Client: The target is a cupin domain-containing protein from Microbacteriaceae, annotated as (S)-ureidoglycine aminohydrolase, and the binder is an 84-residue minibinder.

Target sequence: MSELLPAGTNAAVRATETGIELEAVPTADVVAGDPRQGIAELGTIGDCEAGIWELREGTTTDTEVDELFVVLSGGATIELLDGPGVEAGTVFEVAAGDVMRLVAGTRTKWTVPDHIRKVYLSEQ

Starting design: NKKEKERKELEKKLLKEAKELAKKKDEEGLKALIDKVLEEAKKAGGDKEFIFSLYLKIHRIFKRKGLSSAEFVDLLAIAREVKQ

This is the structural model for those sequences.
């Protein structure tokens, strides 16, 4: 609810150290393990919203929105399962410093060996 | 144009409502919102792509609070089958 970097403010946060309250990933989206996830809201810019997301060890599926993200720590293997123009089985391995685009409607499988923390910018 | 502006305003309203419901973990509100999205989007002249986009964004909001995504998967499949 509270945005860490509200529109109209000049501010900074250390995103690698921001506390995030984690929730269990819904059972329907869990493939393996007991993954937990959470976000910290940063703020909006134009028609986009930004935040910090963390996912802990496990394997999950998701249906993506249009998004760019940068990995702050940890990593994941991201398999594309389905979607517009998707070749099923295409795999990306991402780690700290990597930037990736997700296309709306893409079905993905995320395998996280320890954790992944990312800053994202998504169309709201 | 006027219809496109109306749809953007509707989208903002529905996403704000989804965020409030997700914060409360209101599952009954989620089910009602799922139905409301379809009806409101059609009234605003939204096409299949607009409706899919709304469901995707709402699904993400609820999933991030640990709420079930299975109903959205069913609704996304139904919405994809709609031939307008």
């Amino acid at each position: 609810m509270s945005e860490l970097l509200p529109a109209g403010t000049n501010a900074a946060v250390r995103a690698t150290e921001t506390g995030i309250e984690l929730e269990a990933v819904p059972t329907a989206d869990v493939v393996a393990g007991d993954p937990r996830q959470g976000i910290a809201e940063l703020g909006t810019i134009g028609d986009c919203e930004a935040g910090i997301w963390e996912l802990r060890e496990g394997t999950t599926t998701d249906t993506e929105v249009d998004e760019l993200f940068v990995v702050l720590s940890g990593g994941a293997t991201i398999e594309l399962l389905d979607g517009p123009g998707v070749e099923a089985g295409t795999v990306f391995e991402v780690a700290a410093g990597d930037v990736m685009r997700l296309v709306a409607g893409t079905r993905t499988k995320w395998t996280v060996p320890d954790h992944i923390r990312k800053v994202y910018l998504s169309e709201q | 144009n006027k219809k496109e502006k109306e749809r953007k305003e509707l989208e903002k309203k529905l996403l704000k409502e989804a965020k409030e419901l997700a914060k409360k973990k209101d599952e009954e509100g989620l089910k009602a919102l799922i139905d409301k999205v379809l009806e409101e989007a059609k009234k605003a002249g939204g096409d299949k792509e607009f409706i899919f986009s709304l469901y995707l964004k709402i699904h993400r909001i609820f999933k991030r609070k640990g709420l079930s995504s299975a109903e959205f998967v069913d609704l996304l499949a139904i919405a994809r089958e709609v031939k307008q």

How does it sit?

Consultant: All structures here are computed, so every effect on binding is a prediction, not a measurement. Binder helix 3 makes most of the contacts. Its Leu56 rests against target Thr63 and Ala104, Lys57 against Gln124, and Arg64 against Ile39 and Tyr120. Its Arg60 forms a salt bridge with target Glu67, and Lys63 with Asp29 and Asp62. From helix 1, Leu15 touches target Gln124 and Lys19 pairs with Glu49. This is our reference until a design outranks it.

Client: What's the verdict on p.Phe50Tyr, p.His59Asn and p.Arg64Asn in helix 3, with p.Lys83Leu in helix 4?

Consultant: Unfavourable, with weaker predicted binding and no reliable placement on the target. Asparagine may be too short to replace Arg64 against target Ile39 and Tyr120. The other three positions had little or no contact, but no single change can be blamed.

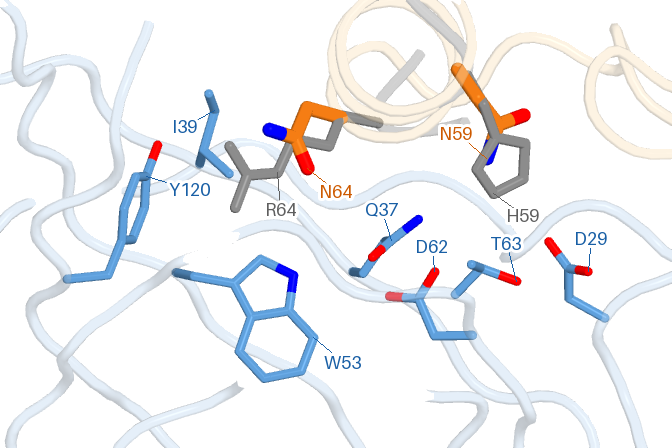
Binder changes p.Arg64Asn and p.His59Asn near target Ile39, Asp62 and Tyr120, with old side chains gray, new ones orange and target residues blue. In every panel, a dashed line is a polar contact in that particular model; the text counts only contacts that most of the models share.

Client: Rate p.Arg60Phe, in helix 3, as positive, negative or null for affinity.

Consultant: Negative, the prediction says. The ring lies against target Glu49, Val65, Ser122 and Gln124, but cannot keep arginine's salt bridge to Glu67 or hydrogen bond to Ser122. The binder shifts, and its Lys19 loses target Glu49. Added packing apparently cannot replace those polar links.

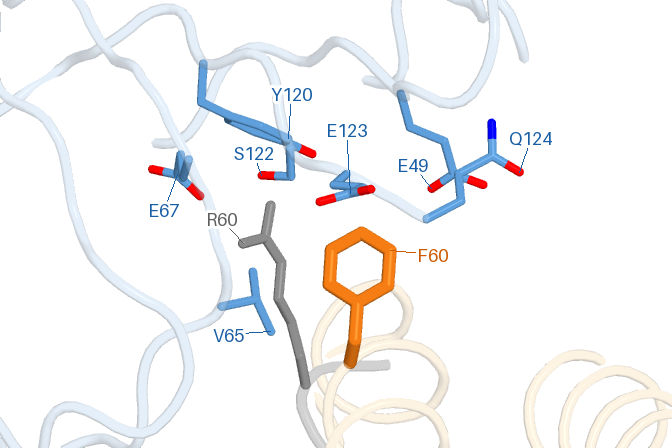
Binder change p.Arg60Phe near target Glu49, Val65, Glu67 and Ser122.

Client: Where does a design with p.Leu56Phe, p.Lys57Leu, p.Ser68Tyr and p.Arg80Tyr stand against the reference?

Consultant: Far behind in predicted binding, with no trustworthy pose. In helix 3, leucine cannot make Lys57's hydrogen bond to the target's Gln124 backbone, and phenylalanine may crowd Thr63 and Ala104. The tyrosines replace loop and helix 4 residues that only grazed the target. The effects cannot be separated.

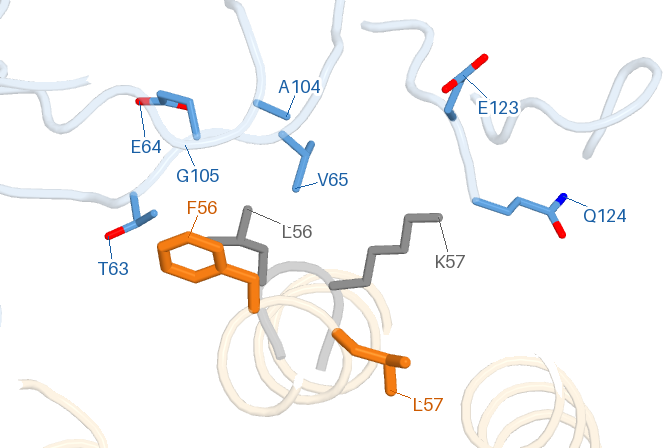
Binder changes p.Leu56Phe and p.Lys57Leu near target Thr63, Ala104 and Gln124.

Client: Does binding rise after p.Leu67Val, in the loop following helix 3?

Consultant: No, it is predicted to stay flat. Either side chain only brushes target Pro26, so shortening it probably costs little. Leucine stays.

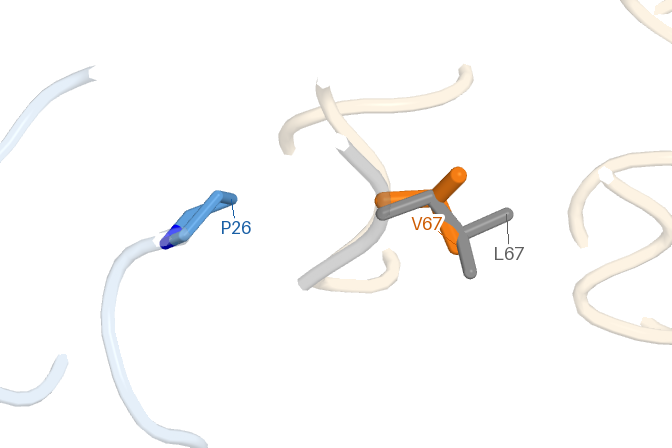
Binder change p.Leu67Val beside target Pro26.

Client: What's the verdict on p.Leu56Ile, in helix 3?

Consultant: Neutral, with modelled binding about unchanged. Isoleucine is similarly sized and hydrophobic, and keeps the contacts with target Thr63 and Ala104. The reference retains leucine.

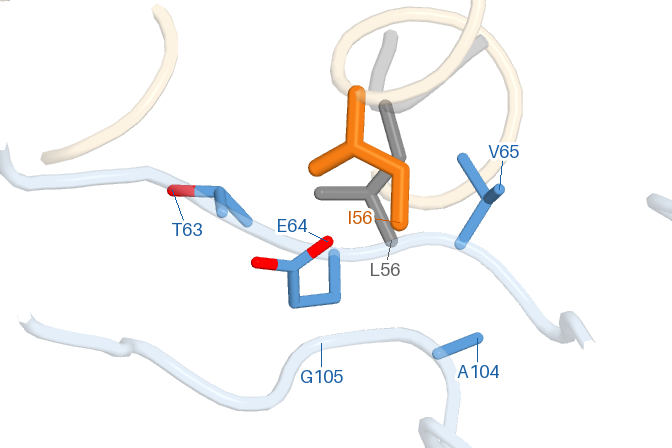
Binder change p.Leu56Ile near target Thr63 and Ala104.

Client: How would you rate p.Lys23Arg, in helix 1, for affinity?

Consultant: Most likely null, by the prediction. Both residues are long and positive, and both just skim target Met1. Lysine stays.

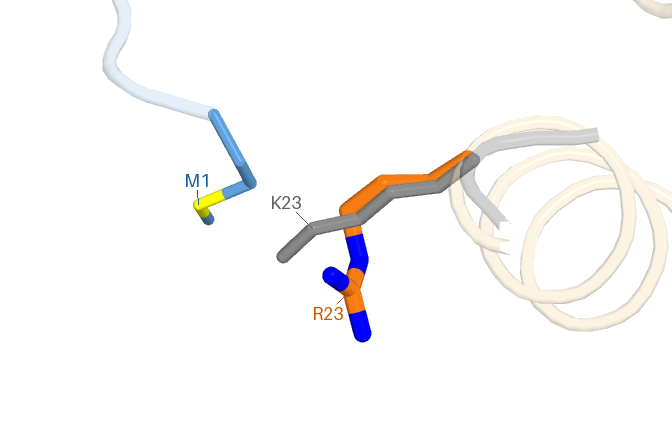
Binder change p.Lys23Arg beside target Met1.

Client: Where does p.Ala70Leu, in helix 4, stand?

Consultant: Behind the reference in predicted binding. Leucine, like alanine, hardly reaches target Ala28, and binder His59 even gains a hydrogen bond to target Asp62. The contacts don't explain the drop.

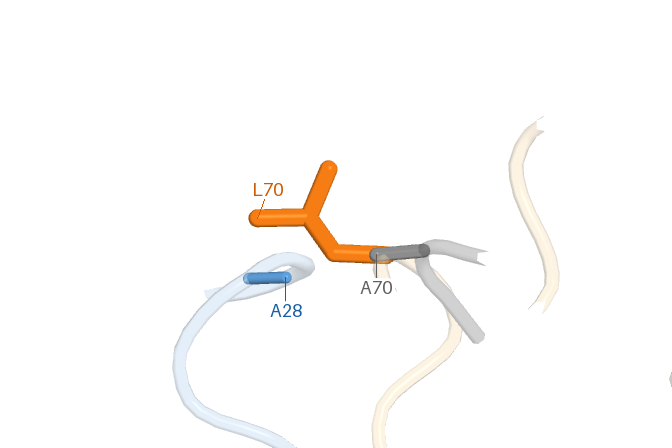
Binder change p.Ala70Leu beside target Ala28.

Client: Determine whether binding rises after p.Glu11Lys, in helix 1.

Consultant: Yes, it is predicted to rise, making this the new reference. Glutamate scarcely met target Gln124, whereas lysine lies against it and hydrogen-bonds to its backbone, a bond binder Lys57 gives up. Binder Lys19 also gains a salt bridge to target Glu41. Trading negative for positive charge plausibly suits this acidic surface.

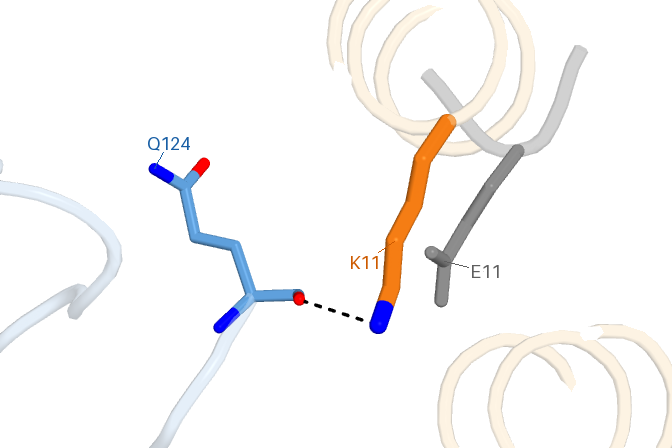
Binder change p.Glu11Lys beside target Gln124.

Client: What's the verdict on p.Tyr55Trp, in helix 3?

Consultant: Neutral, with predicted binding much the same. Neither ring makes lasting contact with the target, and binder Lys63's loss of packing against target Asp62 seems to matter little. Tyrosine stays.

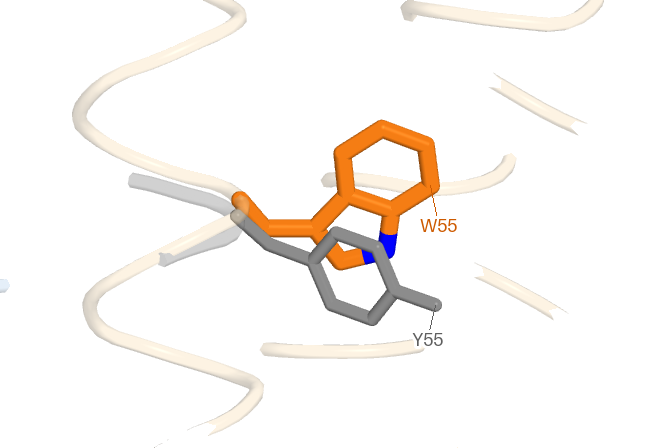
Binder change p.Tyr55Trp, with no target residue close enough to draw.

Client: Rate p.Arg60Pro for affinity.

Consultant: Strongly negative in the prediction, with no dependable pose. Arginine lay against target Val65 and paired with Glu67. Proline lacks its reach and charge, and probably distorts helix 3 as well.

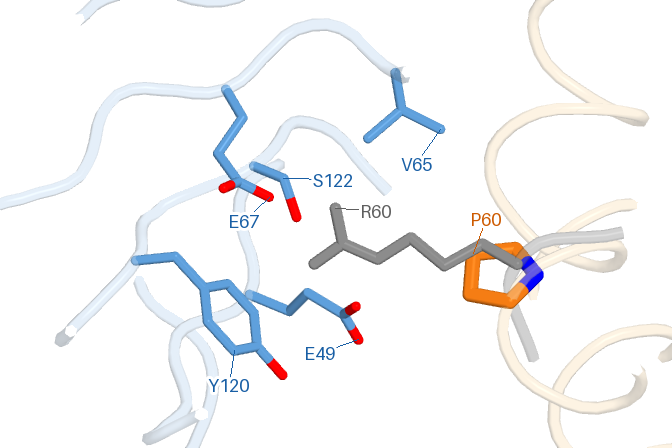
Binder change p.Arg60Pro, laid onto the earlier design's pose, near target Val65 and Glu67.

Client: Where do p.Lys63Arg and p.Arg64Phe in helix 3, with p.Ala70Lys and p.Val73Lys in helix 4, leave us?

Consultant: Ahead in predicted binding, so all four enter the reference. Arg63 preserves the salt bridges to target Asp29 and Asp62 and the hydrogen bonds to Gln37 and Thr61. Phe64 trades the target's Tyr120 for Trp53 while keeping Ile39, hydrophobic neighbours that should suit a ring. Lys73 reaches target Asp29, where valine made no contact, and Lys70 has no steady partner. The credit belongs to the set.

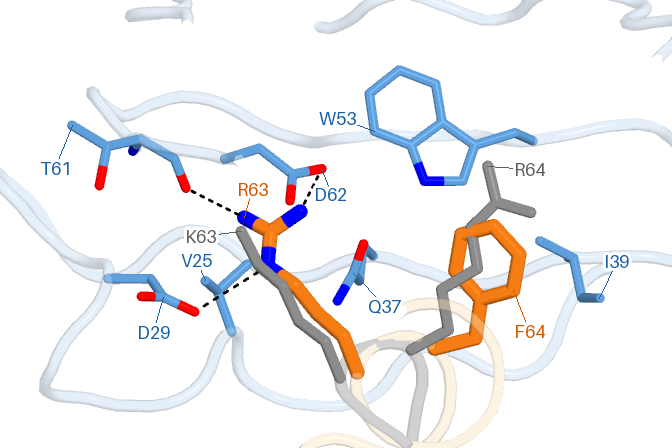
Binder changes p.Lys63Arg and p.Arg64Phe near target Asp29, Ile39, Trp53 and Asp62.

Client: Does binding rise after p.Leu15Asn, in helix 1?

Consultant: Yes, the predicted rise is large, and this becomes the reference. Leucine pressed against target Gln124, which asparagine only grazes. Meanwhile binder Leu56 gains target Glu64 and Val65, and His59 hydrogen-bonds to Asp62, though Arg63 leaves Pro26. The smaller, polar residue may let helix 3 settle more snugly.

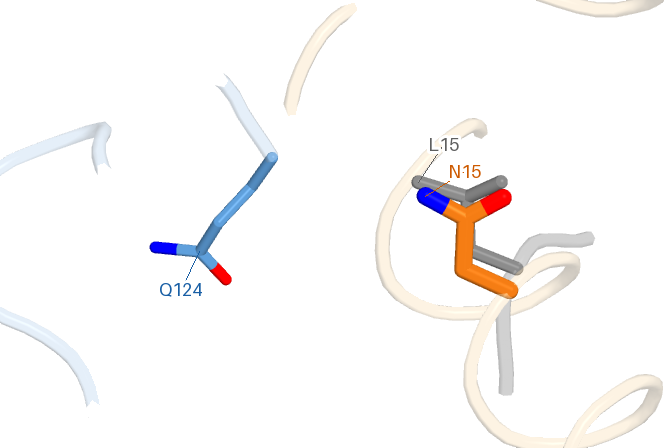
Binder change p.Leu15Asn beside target Gln124.

Client: What's the verdict on p.Leu76Trp, in helix 4?

Consultant: Unfavourable, with much weaker predicted binding. Both residues have only marginal contact with target Thr63, but binder Lys73 and Arg80 lose their salt bridges to target Asp29 and Asp82, and Ser68 leaves Pro26. The bulky ring may displace helix 4.

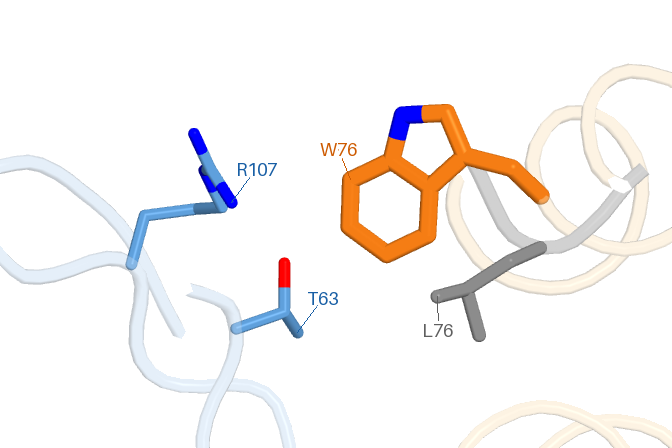
Binder change p.Leu76Trp near target Thr63 and Arg107.

Client: Rate p.Lys57Glu, in helix 3.

Consultant: Strongly negative for predicted affinity, and no convincing pose emerges. In the reference, lysine pairs with target Glu49, hydrogen-bonds to the Glu123 backbone and touches Gln124. Glutamate would probably be repelled by those acidic residues.

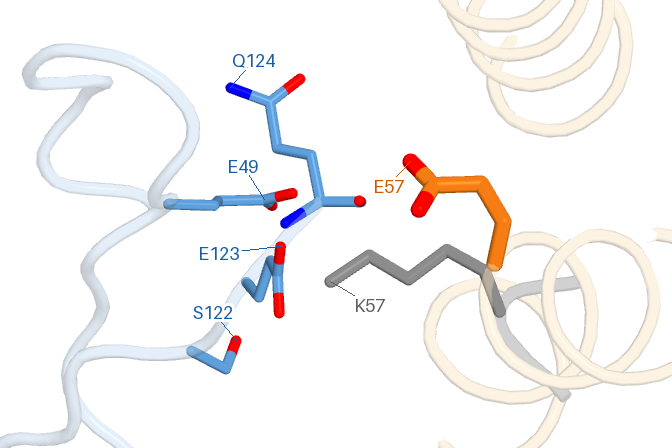
Binder change p.Lys57Glu near target Glu49, Glu123 and Gln124.

Client: Where does p.Arg80Met, in helix 4, stand?

Consultant: Far behind the reference in modelled binding. Arginine pairs with target Asp82, hydrogen-bonds to the Gly105 backbone and lies against Arg107. Methionine offers only packing, against Thr63 and Gly105, and binder Lys11 loses its bond to target Gln124. Arginine's charged tip seems to be what counts.

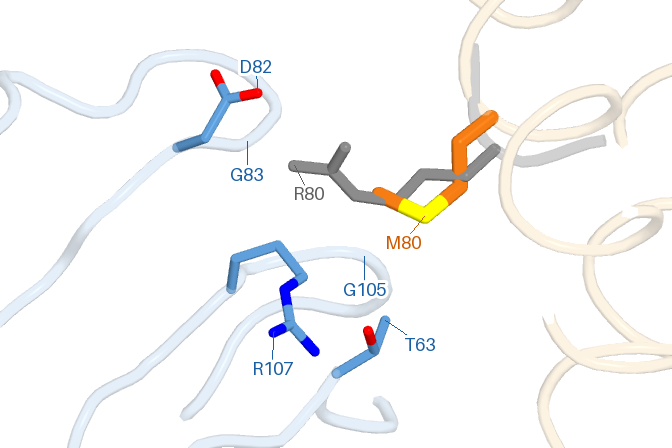
Binder change p.Arg80Met near target Thr63, Asp82, Gly105 and Arg107.

Client: Determine whether binding rises after p.Leu56Arg.

Consultant: No, it is predicted to fall sharply, with no reliable pose. Leucine nestles among target Thr63, Glu64, Val65 and Ala104. A long, charged side chain probably fits that largely nonpolar contact badly, however acidic the wider surface.

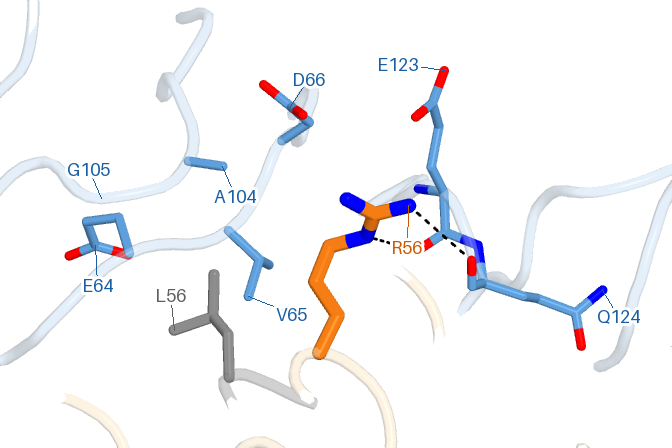
Binder change p.Leu56Arg near target Glu64, Val65 and Ala104.

Client: What's the verdict on p.Lys19Arg, p.Lys25Arg, p.Phe52Ile and p.Leu56Glu together?

Consultant: Unfavourable, with far weaker computed binding. In helix 1, Arg19 keeps target Glu49 but loses Glu41, and in the following loop Arg25 loses the salt bridge to Glu23. In helix 3, Ile52 no longer reaches target Gly105, while Glu56 exchanges leucine's packing for a hydrogen bond to the Gly105 backbone. Any of these losses could contribute.

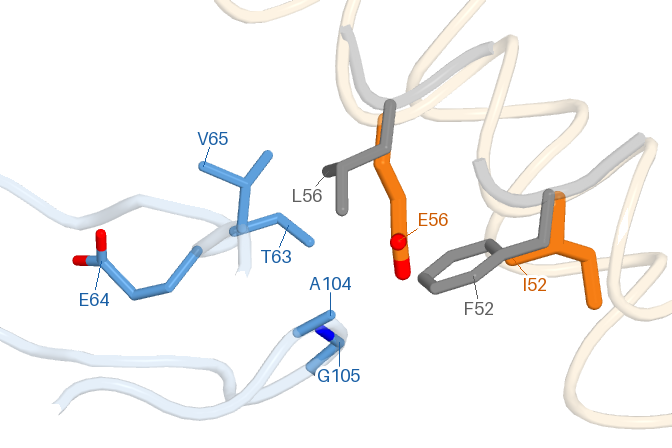
Binder changes p.Leu56Glu and p.Phe52Ile near target Thr63, Val65 and Gly105.

Client: Rate p.Lys8Glu and p.Lys19Glu in helix 1, with p.Glu49Ala and p.Leu56Arg in helix 3.

Consultant: Strongly negative for predicted affinity, with no credible placement. The new glutamates replace lysines that paired with target Asp47, Glu41 and Glu49, while the binder's own Glu49 had no steady contact. Repulsion is plausible, but p.Leu56Arg alone already does great damage, obscuring what the others add.

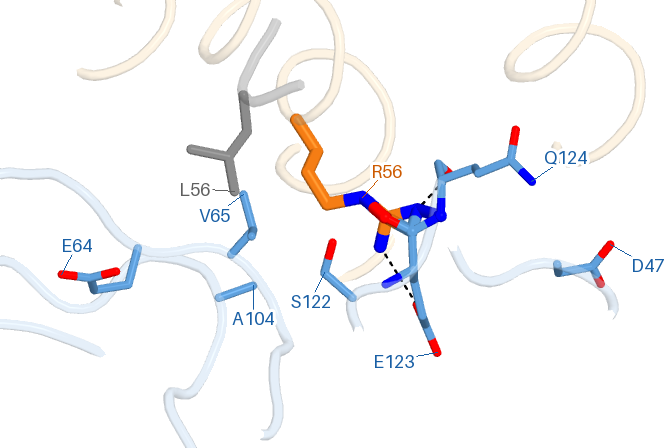
Binder change p.Leu56Arg near target Glu64, Val65 and Ala104.

Client: Where does a design with p.His59Leu, p.Arg63Lys, p.Lys65Asn and p.Arg80Gln stand?

Consultant: Far behind the reference in predicted binding. In helix 3, Leu59 loses histidine's hydrogen bond to target Asp62. Lys63 keeps its salt bridges but loses the bonds to target Gln37 and Thr61, and position 65 still only skims Glu23. In helix 4, Gln80 makes no lasting contact and Lys73 loses target Asp29. Losing Arg80 may be central, given the methionine result, though this design cannot isolate it.

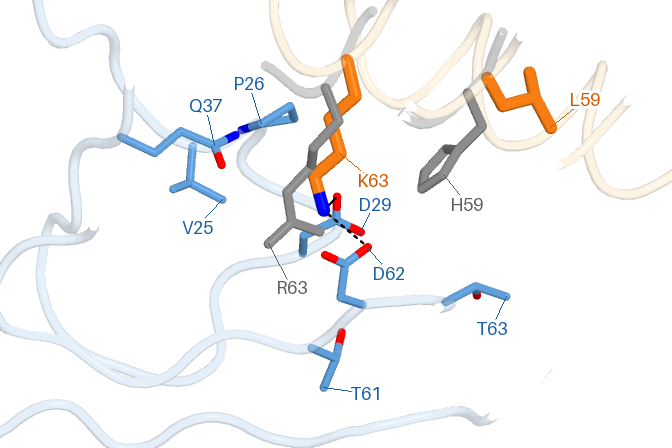
Binder changes p.Arg63Lys and p.His59Leu near target Asp29, Gln37, Thr61 and Asp62.

Client: Which design is best overall?

Consultant: The one carrying p.Glu11Lys, p.Leu15Asn, p.Lys63Arg, p.Arg64Phe, p.Ala70Lys and p.Val73Lys. Its interface is confidently modelled, and its predicted binding is far better than the starting design's.

Final sequence: NKKEKERKELKKKLNKEAKELAKKKDEEGLKALIDKVLEEAKKAGGDKEFIFSLYLKIHRIFRFKGLSSKEFKDLLAIAREVKQ

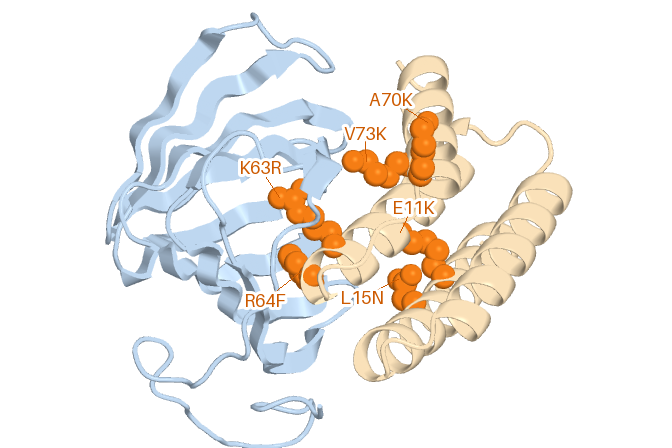
The final complex, with the target pale blue, the binder pale orange and side chains that differ from the start as orange spheres.

Client: What does this target want from a binder?

Consultant: The predictions favour positive side chains facing its acidic residues. The best-supported are binder Lys57 at target Glu49, Arg60 at Glu67 and Arg80 at Asp82. Binder Arg63 and Lys73 cover target Asp29, with Arg63 and His59 also engaging Asp62, though none is changed alone. In helix 1, they favour Lys11 at the target's Gln124 backbone and the smaller, polar Asn15 over leucine, while Lys8 and Lys19 add salt bridges.

Among these charges, they favour a medium-sized aliphatic residue at binder position 56, against target Thr63 and Ala104. Phe64 appears to suit target Ile39 and Trp53, although it arrives with other changes. Conservative swaps at binder positions 23, 55 and 67 make little difference.

They disfavour charge at binder position 56, glutamate at 57, phenylalanine or proline at 60, leucine at 70, tryptophan at 76, and giving up the arginine at 80.